# Nanobody design against a putative 3-methyladenine DNA glycosylase

The target is a putative bacterial 3-methyladenine DNA glycosylase.

Target sequence: MKKLASGFYNRADVVKIAKELIGKILVTQFGEGITSGRIVETEAYAGAIDRASHAFNNRRTNRTEVMYKPGGVAYVYLIYGIHQLFNVVTNIKDVPHAILIRALDPIYGINTMLERTGKHRADYTLTKGPGNVSKALGITTSHTGVDLLGDEIYIAEDDFAVAKKDIIATPRIGVDYAGEDAKLPYRFILKDNPYVSGKKTQNTPKA

Starting nanobody, numbered sequentially: QVQLVESGGGLVQPGRSLRLSCAASGYTISDITTAWYRQAPGKQRELVASIDSDDITYYADSVKGRFTISRDNGKNTVYLQMNSLKPEDTAVYYCNVGASNYWGQGTQVTVSS

Co-folded model of the target and the binder:
């Protein structure tokens, strides 16, 4: 298993990076031990031009400042007062592209994930949906700015191969406020994986 | 630095066709998502069509079936073929590469009877 280098994150095309993250492994190592899962669902947020992005129109606040760092850092934000959503910052400094990790297929540390989520048995809800990803892997808003080249939170690859035809591009979930940008096919899912979130109609490609 | 040069606009009658071109420097077009946007007077810039590095395309509902986005990797150029033009297509058309915050001058398309 090989940790992704800075050159993976510091590229211009957030759409391409979000697709390439499908099949990679998100790893956390905290006091409770190692937890990991295979990334099976991502969403690309194309920064200042994207009405769905927190950085739309170059909105630069204390909350979004991290998005303007050179790629390879975590951005974690709280929604609904309780859900923490893990994003990967990409591109070069001052270009606020980010990728939301929406689902994992668990690999290691299932018992730790069960403890963190308060679940008695592993089922497909364990790491299905972006809030559950963060909760299962122990990721919180305190991890904003964490270097993904470090040892606490990182993304790695193994010999698992993903064919391009097995990655489905669909509209993002929960961004209706973004108008026409909500229709962009910037959510990427691994075909037929049971941890992928969303309804069946949301996971079926449109002609 | 990236430079984008849009061309191919003009004044045409409804029902006619135009082909817009976007020449980019600083990027290899085959490796990056490229999109066409348009902005009519008094309106917000809106997405028209996009093509990613795997040739996955998207079209706004208002242009689907009439417009085609494509690229020529040898010329490092992205095209927008606009058929069956309507007065509602009147706008300045911009290309955008890599979802950047950089916008060129655009090219004016005017469809008028």
């Amino acid at each position: 298993m090989k940790k992704l280098a800075s050159g993976f994150y510091n590229r211009a095309d957030v759409v391409k990076i979000a697709k390439e993250l499908i099949g990679k492994i998100l790893v956390t190592q905290f006091g409770e031990g190692i937890t990991s899962g295979r990334i099976v669902e991502t969403e690309a947020y194309a920064g200042a031009i994207d009405r769905a992005s927190h950085a739309f129109n170059n909105r630069r606040t204390n909350r979004t400042e991290v998005m303007y760092k050179p790629g390879g850092v975590a951005y974690v934000y709280l929604i609904y007062g309780i859900h923490q959503l893990f994003n990967v910052v990409t591109n070069i400094k001052d270009v606020p592209h980010a990728i939301l990790i929406r689902a994992l297929d668990p690999i290691y540390g299932i018992n730790t994930m069960l403890e963190r989520t308060g679940k008695h048995r592993a089922d497909y809800t364990l790491t299905k949906g972006p809030g559950n990803v963060s909760k299962a892997l122990g990721i919180t808003t305190s991890h904003t700015g964490v270097d993904l080249l470090g040892d606490e939170i990182y993304i790695a690859e193994d010999d698992f191969a993903v064919a391009k035809k097995d990655i489905i591009a669909t509209p993002r979930i929960g961004v209706d406020y973004a108008g026409e940008d909500a229709k962009l096919p910037y959510r990427f899912i691994l075909k037929d994986n049971p941890y992928v979130s969303g309804k069946k109609t949301q996971n079926t490609p449109k002609a | 630095q990236v430079q984008l040069v849009e061309s191919g606009g003009g004044l045409v009658q409804p029902g006619r066709s135009l082909r817009l071109s976007c020449a980019a420097s600083g990027y290899t077009i085959s490796d990056i998502t490229t999109a066409w946007y348009r902005q009519a007077p008094g309106k917000q810039r809106e997405l028209v069509a996009s093509i990613d590095s795997d040739d996955i395309t998207y079209y706004a509902d208002s242009v689907k079936g009439r417009f085609t986005i494509s690229r020529d990797n040898g010329k490092n150029t992205v095209y927008l073929q606009m058929n069956s033009l309507k007065p509602e297509d009147t706008a300045v058309y911009y290309c955008n590469v890599g979802a950047s915050n950089y916008w060129g001058q655009g090219t004016q398309v005017t469809v008028s009877s």

All structures and effects here come from computational prediction and may not reflect real binding.

## CDR1 and its neighboring loops

The first mutant is T33I/G98D. Binder T33 makes hydrogen bonds to target D13, one involving backbone, while binder G98 only grazes target A12 and H97. Computationally, the mutant binds less well than the starting design, which remains the working design. The nanobody docks differently, with I33 against target I79 and Y80, and D98 making a backbone hydrogen bond to Y80 and touching G174. Losing the threonine hydroxyl may release the hold on D13, though either mutation could cause the move.

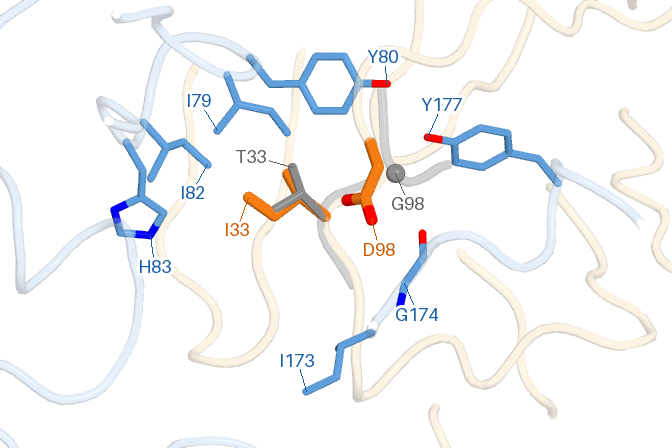
T33I/G98D near target I79, Y80 and G174, with the old binder laid onto the new pose, old side chains gray, new ones orange and target residues blue. Each close-up shows one of several predicted models, with close polar atoms joined by dashes; the text goes by what most predictions agree on, which may be fewer bonds.

Y58D/N96S replaces a CDR2 tyrosine lying against target K183 and P185, and a CDR3 asparagine that brushes target I49. Predicted affinity is severely compromised. No reliable pose emerges, so we cannot read new contacts or divide the blame.

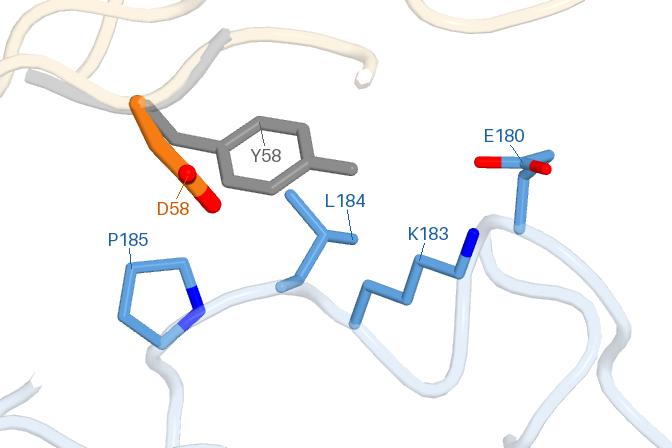
Y58D laid onto the earlier design's pose, beside target E180, K183, L184 and P185.

I32R changes a CDR1 residue that rests against target D13. This binder is predicted to bind far more weakly than the working design, and its placement is uncertain. Arginine might seem a natural partner for aspartate, but the position probably cannot accommodate so long a charged side chain.

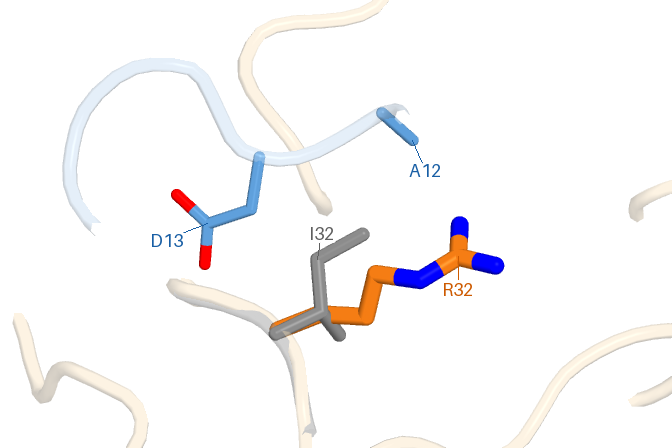
I32R beside target A12 and D13.

## CDR2, CDR3 and the surfaces they face

S53G removes a CDR2 side chain that only skims target K16. The binder is expected to show about the same affinity, and the working design is unchanged. G53 has no lasting contact, while binder T33 gains packing with target V15 and binder Y58 a hydrogen bond to target E180. The serine apparently contributes little.

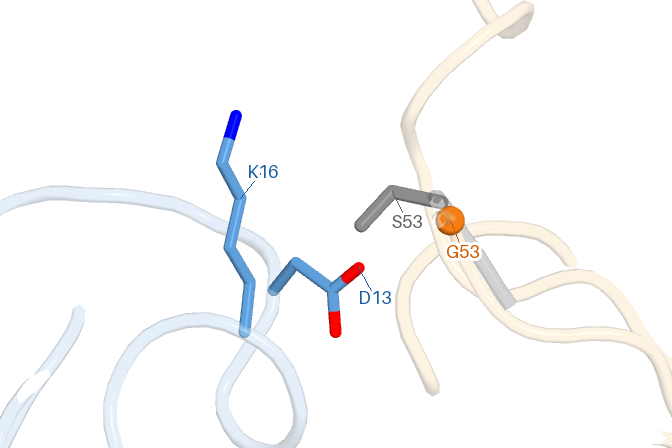
S53G near target D13 and K16.

I32V/S53D/A99L alters all three loops. Binder I32 touches target D13, S53 skims target K16, and A99 sits against target A46 and I49 with a backbone hydrogen bond to H97. The mutations boost predicted affinity, and this becomes the working design.

V32 keeps the D13 contact. D53 forms salt bridges with target K16 and K19, although it also lies near the like-charged D13. L99 retains alanine's contacts and reaches target V15, and binder Y58 adds target L184. An acid facing lysines and a larger hydrophobe on a nonpolar patch both make chemical sense, but neither is tested alone.

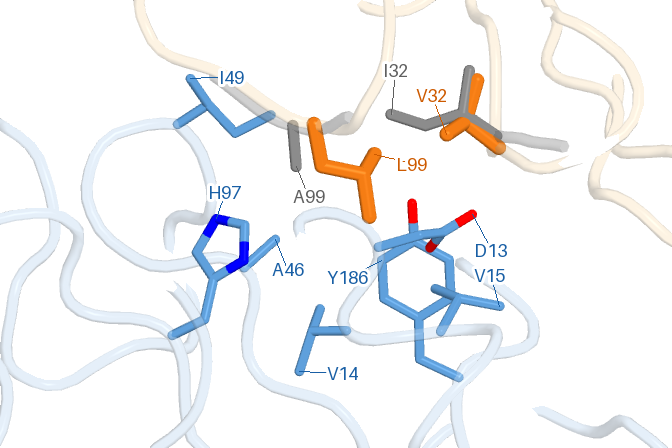
A99L and I32V among target D13, V15, A46, I49 and H97.

In S100L/N101I, the original serine grazes target I49 and the asparagine lies against target A48 and I49. The computed outcome is negative for binding. L100 finds target V95 and I101 keeps the asparagine's partners, but binder L99 loses target V15. Extra bulk here may pull the neighboring leucine out of place.

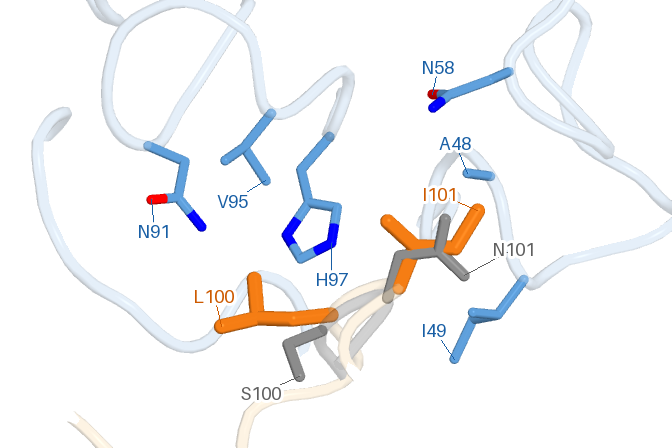
N101I and S100L near target A48, I49 and V95.

D52L/D53S removes two binder acids: D52 pairs with target K19, and D53 with K16 and K19. In the model, this mutant binds far less well than the working design. L52 touches target V15, S53 hardly reaches D13 or K16, and binder D54 also loses its salt bridge to target K164. One nonpolar contact seems a poor substitute for a network of charge pairs.

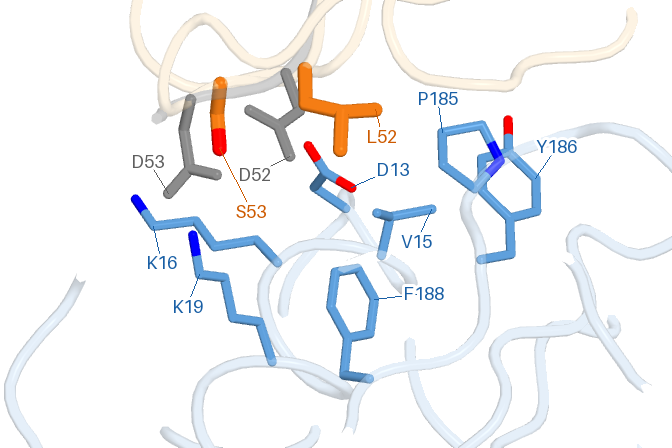
D52L/D53S facing target D13, V15, K16 and K19.

L99S/S100T changes the binder leucine that covers target V15, A46 and I49, along with the serine that brushes I49. Predicted affinity falls sharply. S99 keeps I49 and the backbone hydrogen bond to H97 but loses V15 and A46, while T100 remains marginal. The lost hydrophobic packing is the likeliest cause, though the threonine may contribute.

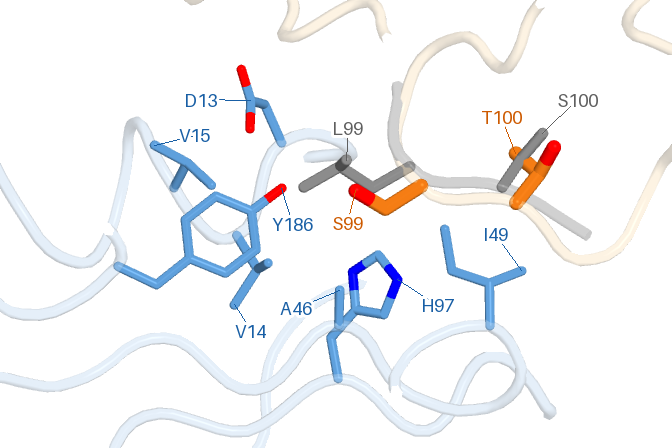
L99S/S100T near target V15, A46, I49 and H97.

## Around target D13, A48 and P185

D31R/Y58T replaces a CDR1 aspartate at the fringe of target D13 and K16, and the tyrosine spanning target K183, L184 and P185. This binder is predicted to bind much more weakly, with no dependable pose. R31 could be repelled by K16, but its effect cannot be separated from that of T58.

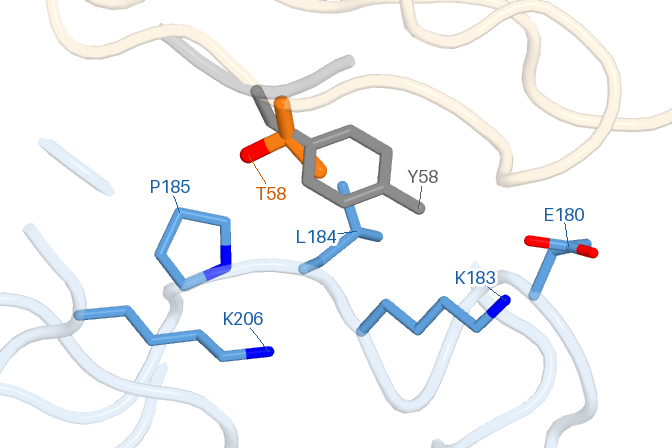
Y58T beside target E180, K183, L184 and P185.

I29V trims a CDR1 residue that has no stable contact with the target. The binder is expected to lose affinity relative to the working design. V29 makes no steady contact either, yet binder V32 loses target D13. Isoleucine may support the loop's shape from within.

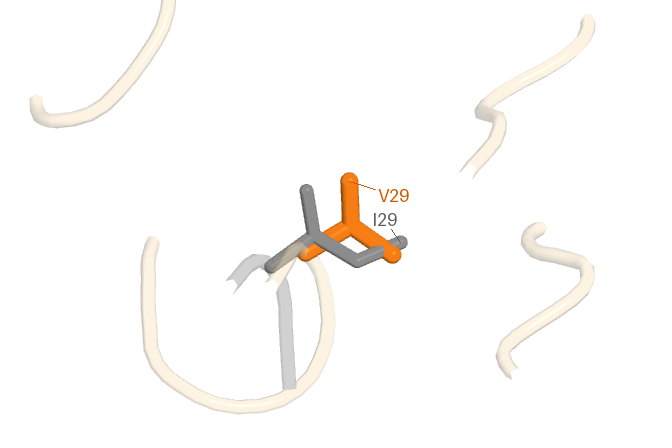
I29V, with no target residue close enough to draw.

In V32I/G98N/N101F, binder V32 starts against target D13, G98 at the edge of target A12 and H97, and N101 against target A48 and I49. The mutations compromise predicted affinity. I32 now only grazes D13, N98 meets A12, and F101 adds target N57 and N58 to the existing partners. As with S100L/N101I, binder L99 loses target V15, again suggesting that larger neighbors disturb it.

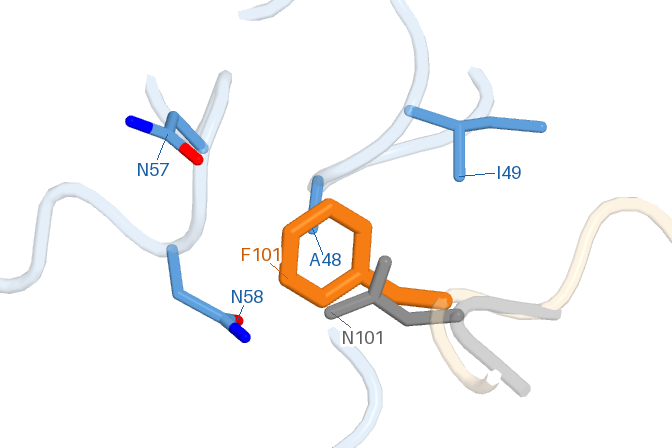
N101F beside target A48, I49, N57 and N58.

V32Q/D53Y/Y58L changes the binder's contacts with target D13, with the K16 and K19 pair, and with the stretch from K183 to P185. The computed outcome is strongly negative for binding, and no trustworthy pose is found. Tyrosine cannot make the salt bridges of D53, which may matter, but all three mutations are suspects.

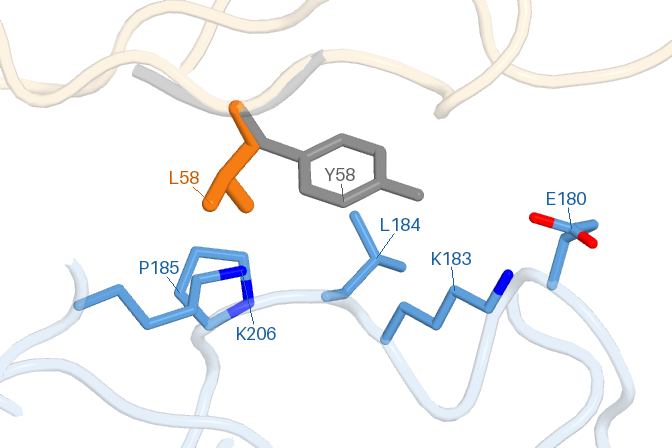
Y58L laid onto the earlier design's pose, near target E180, K183, L184 and P185.

Y58G, on its own, removes the ring that lies across target K183, L184 and P185. Computationally, the mutant binds better, and it becomes the working design. G58 scarcely touches P185, and binder V32 loses target D13. However, binder framework residues L47 and A60 now pack against target E180, and D61 makes a backbone hydrogen bond to it.

Removing the side chain may let the framework settle closer. Aspartate, threonine and leucine might not leave the same room, but each came with other mutations, so those mutants say little about position 58 itself.

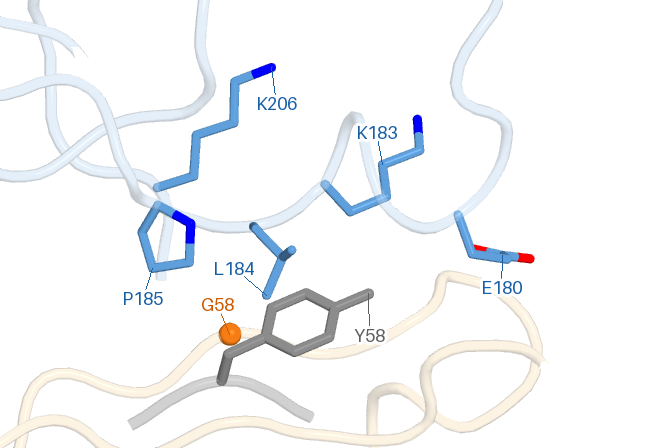
Y58G near target E180, K183, L184 and P185.

## The edges of the binding loops

G98A/S100A changes both neighbors of binder L99. G98 lightly touches target A12 and H97, and S100 target I49. Predicted affinity improves, and both mutations enter the working design. The alanines remain just as peripheral, and the only contact gained is between binder N101 and target I49. The contacts explain little here, but small, less flexible residues may steady CDR3 without crowding it.

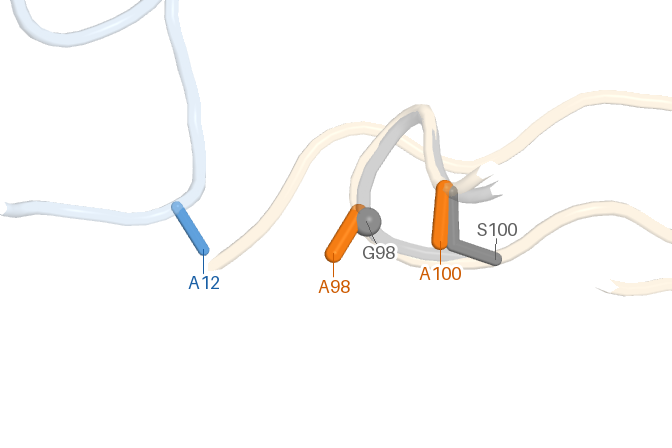
G98A/S100A near target A12.

I29V is now tried in this new background, where binder I29 still has no steady target contact. This binder is predicted to bind more weakly than the working design. No contact changes to explain the result, which again points to a role within the nanobody.

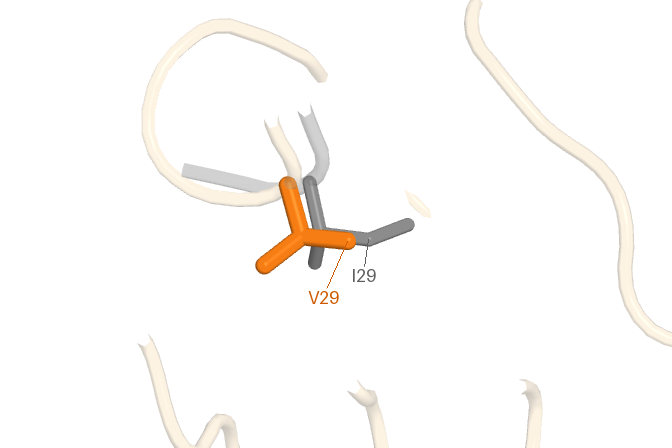
I29V, with no target residue near enough to show.

I29V/D55G pairs that mutation with one in CDR2, where binder D55 also lacks a stable partner on the target. The binder is expected to show a loss in affinity, so the working design stays.

Neither new residue holds the target. Elsewhere, binder Y37, A98 and L99 gain target I49, A12 and Y186, respectively, and binder E46 moves away from the like-charged target E180. Against this, binder D53 loses its salt bridge to target K16, and L99 loses V15. I29V is unfavorable alone, so the part played by D55G is unclear.

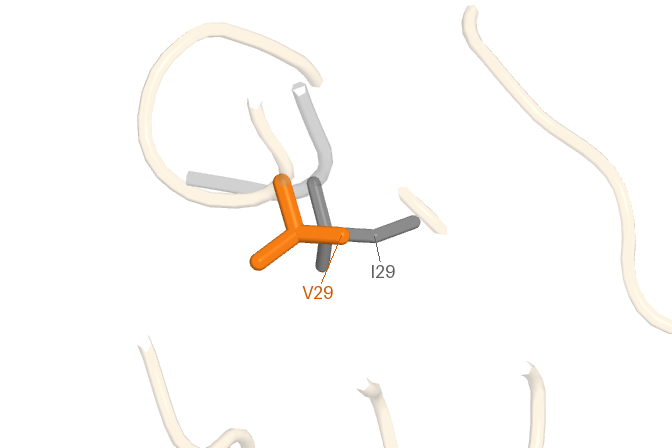
I29V from the I29V/D55G mutant, with no target residue within drawing range.

## The interface as a whole

The best design carries I32V/S53D/Y58G/G98A/A99L/S100A. It is predicted to bind far better than the starting nanobody, and its interface is modelled with confidence.

Final sequence: QVQLVESGGGLVQPGRSLRLSCAASGYTISDVTTAWYRQAPGKQRELVASIDDDDITGYADSVKGRFTISRDNGKNTVYLQMNSLKPEDTAVYYCNVALANYWGQGTQVTVSS

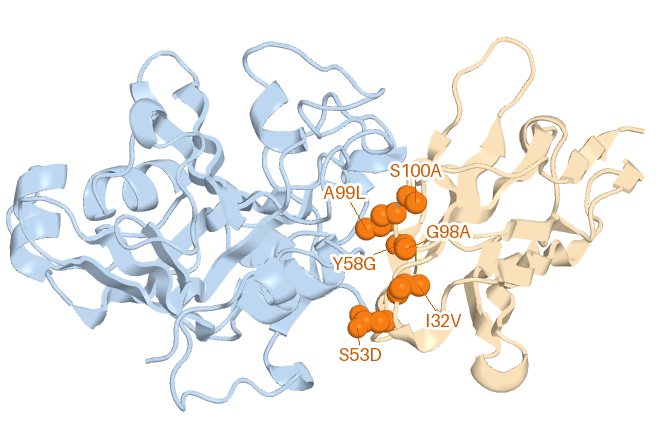
The whole final complex, with the target pale blue, the binder pale orange and side chains that differ from the start as orange spheres.

The predictions favor acids at binder positions 52 to 54, facing target K16, K19 and K164. They favor leucine at 99, covering target V15, A46 and I49 while keeping the backbone hydrogen bond to H97. Small alanines flank it, and N101 and W103 extend the packing around target I49.

In CDR1, the favored arrangement has T33 hydrogen-bonded to target D13, a compact nonpolar residue at 32 and isoleucine at 29. Glycine is preferred over tyrosine at 58, with framework L47, A60 and D61 meeting target E180. Binder D61 also pairs with target K183, and Q44 and R45 hydrogen-bond to target R51.

The models argue against stripping the CDR2 acids, putting arginine at 32 or shortening I29. They also disfavor mutants with a small polar residue at 99 or bulky neighbors around it, even when those neighbors add contacts of their own.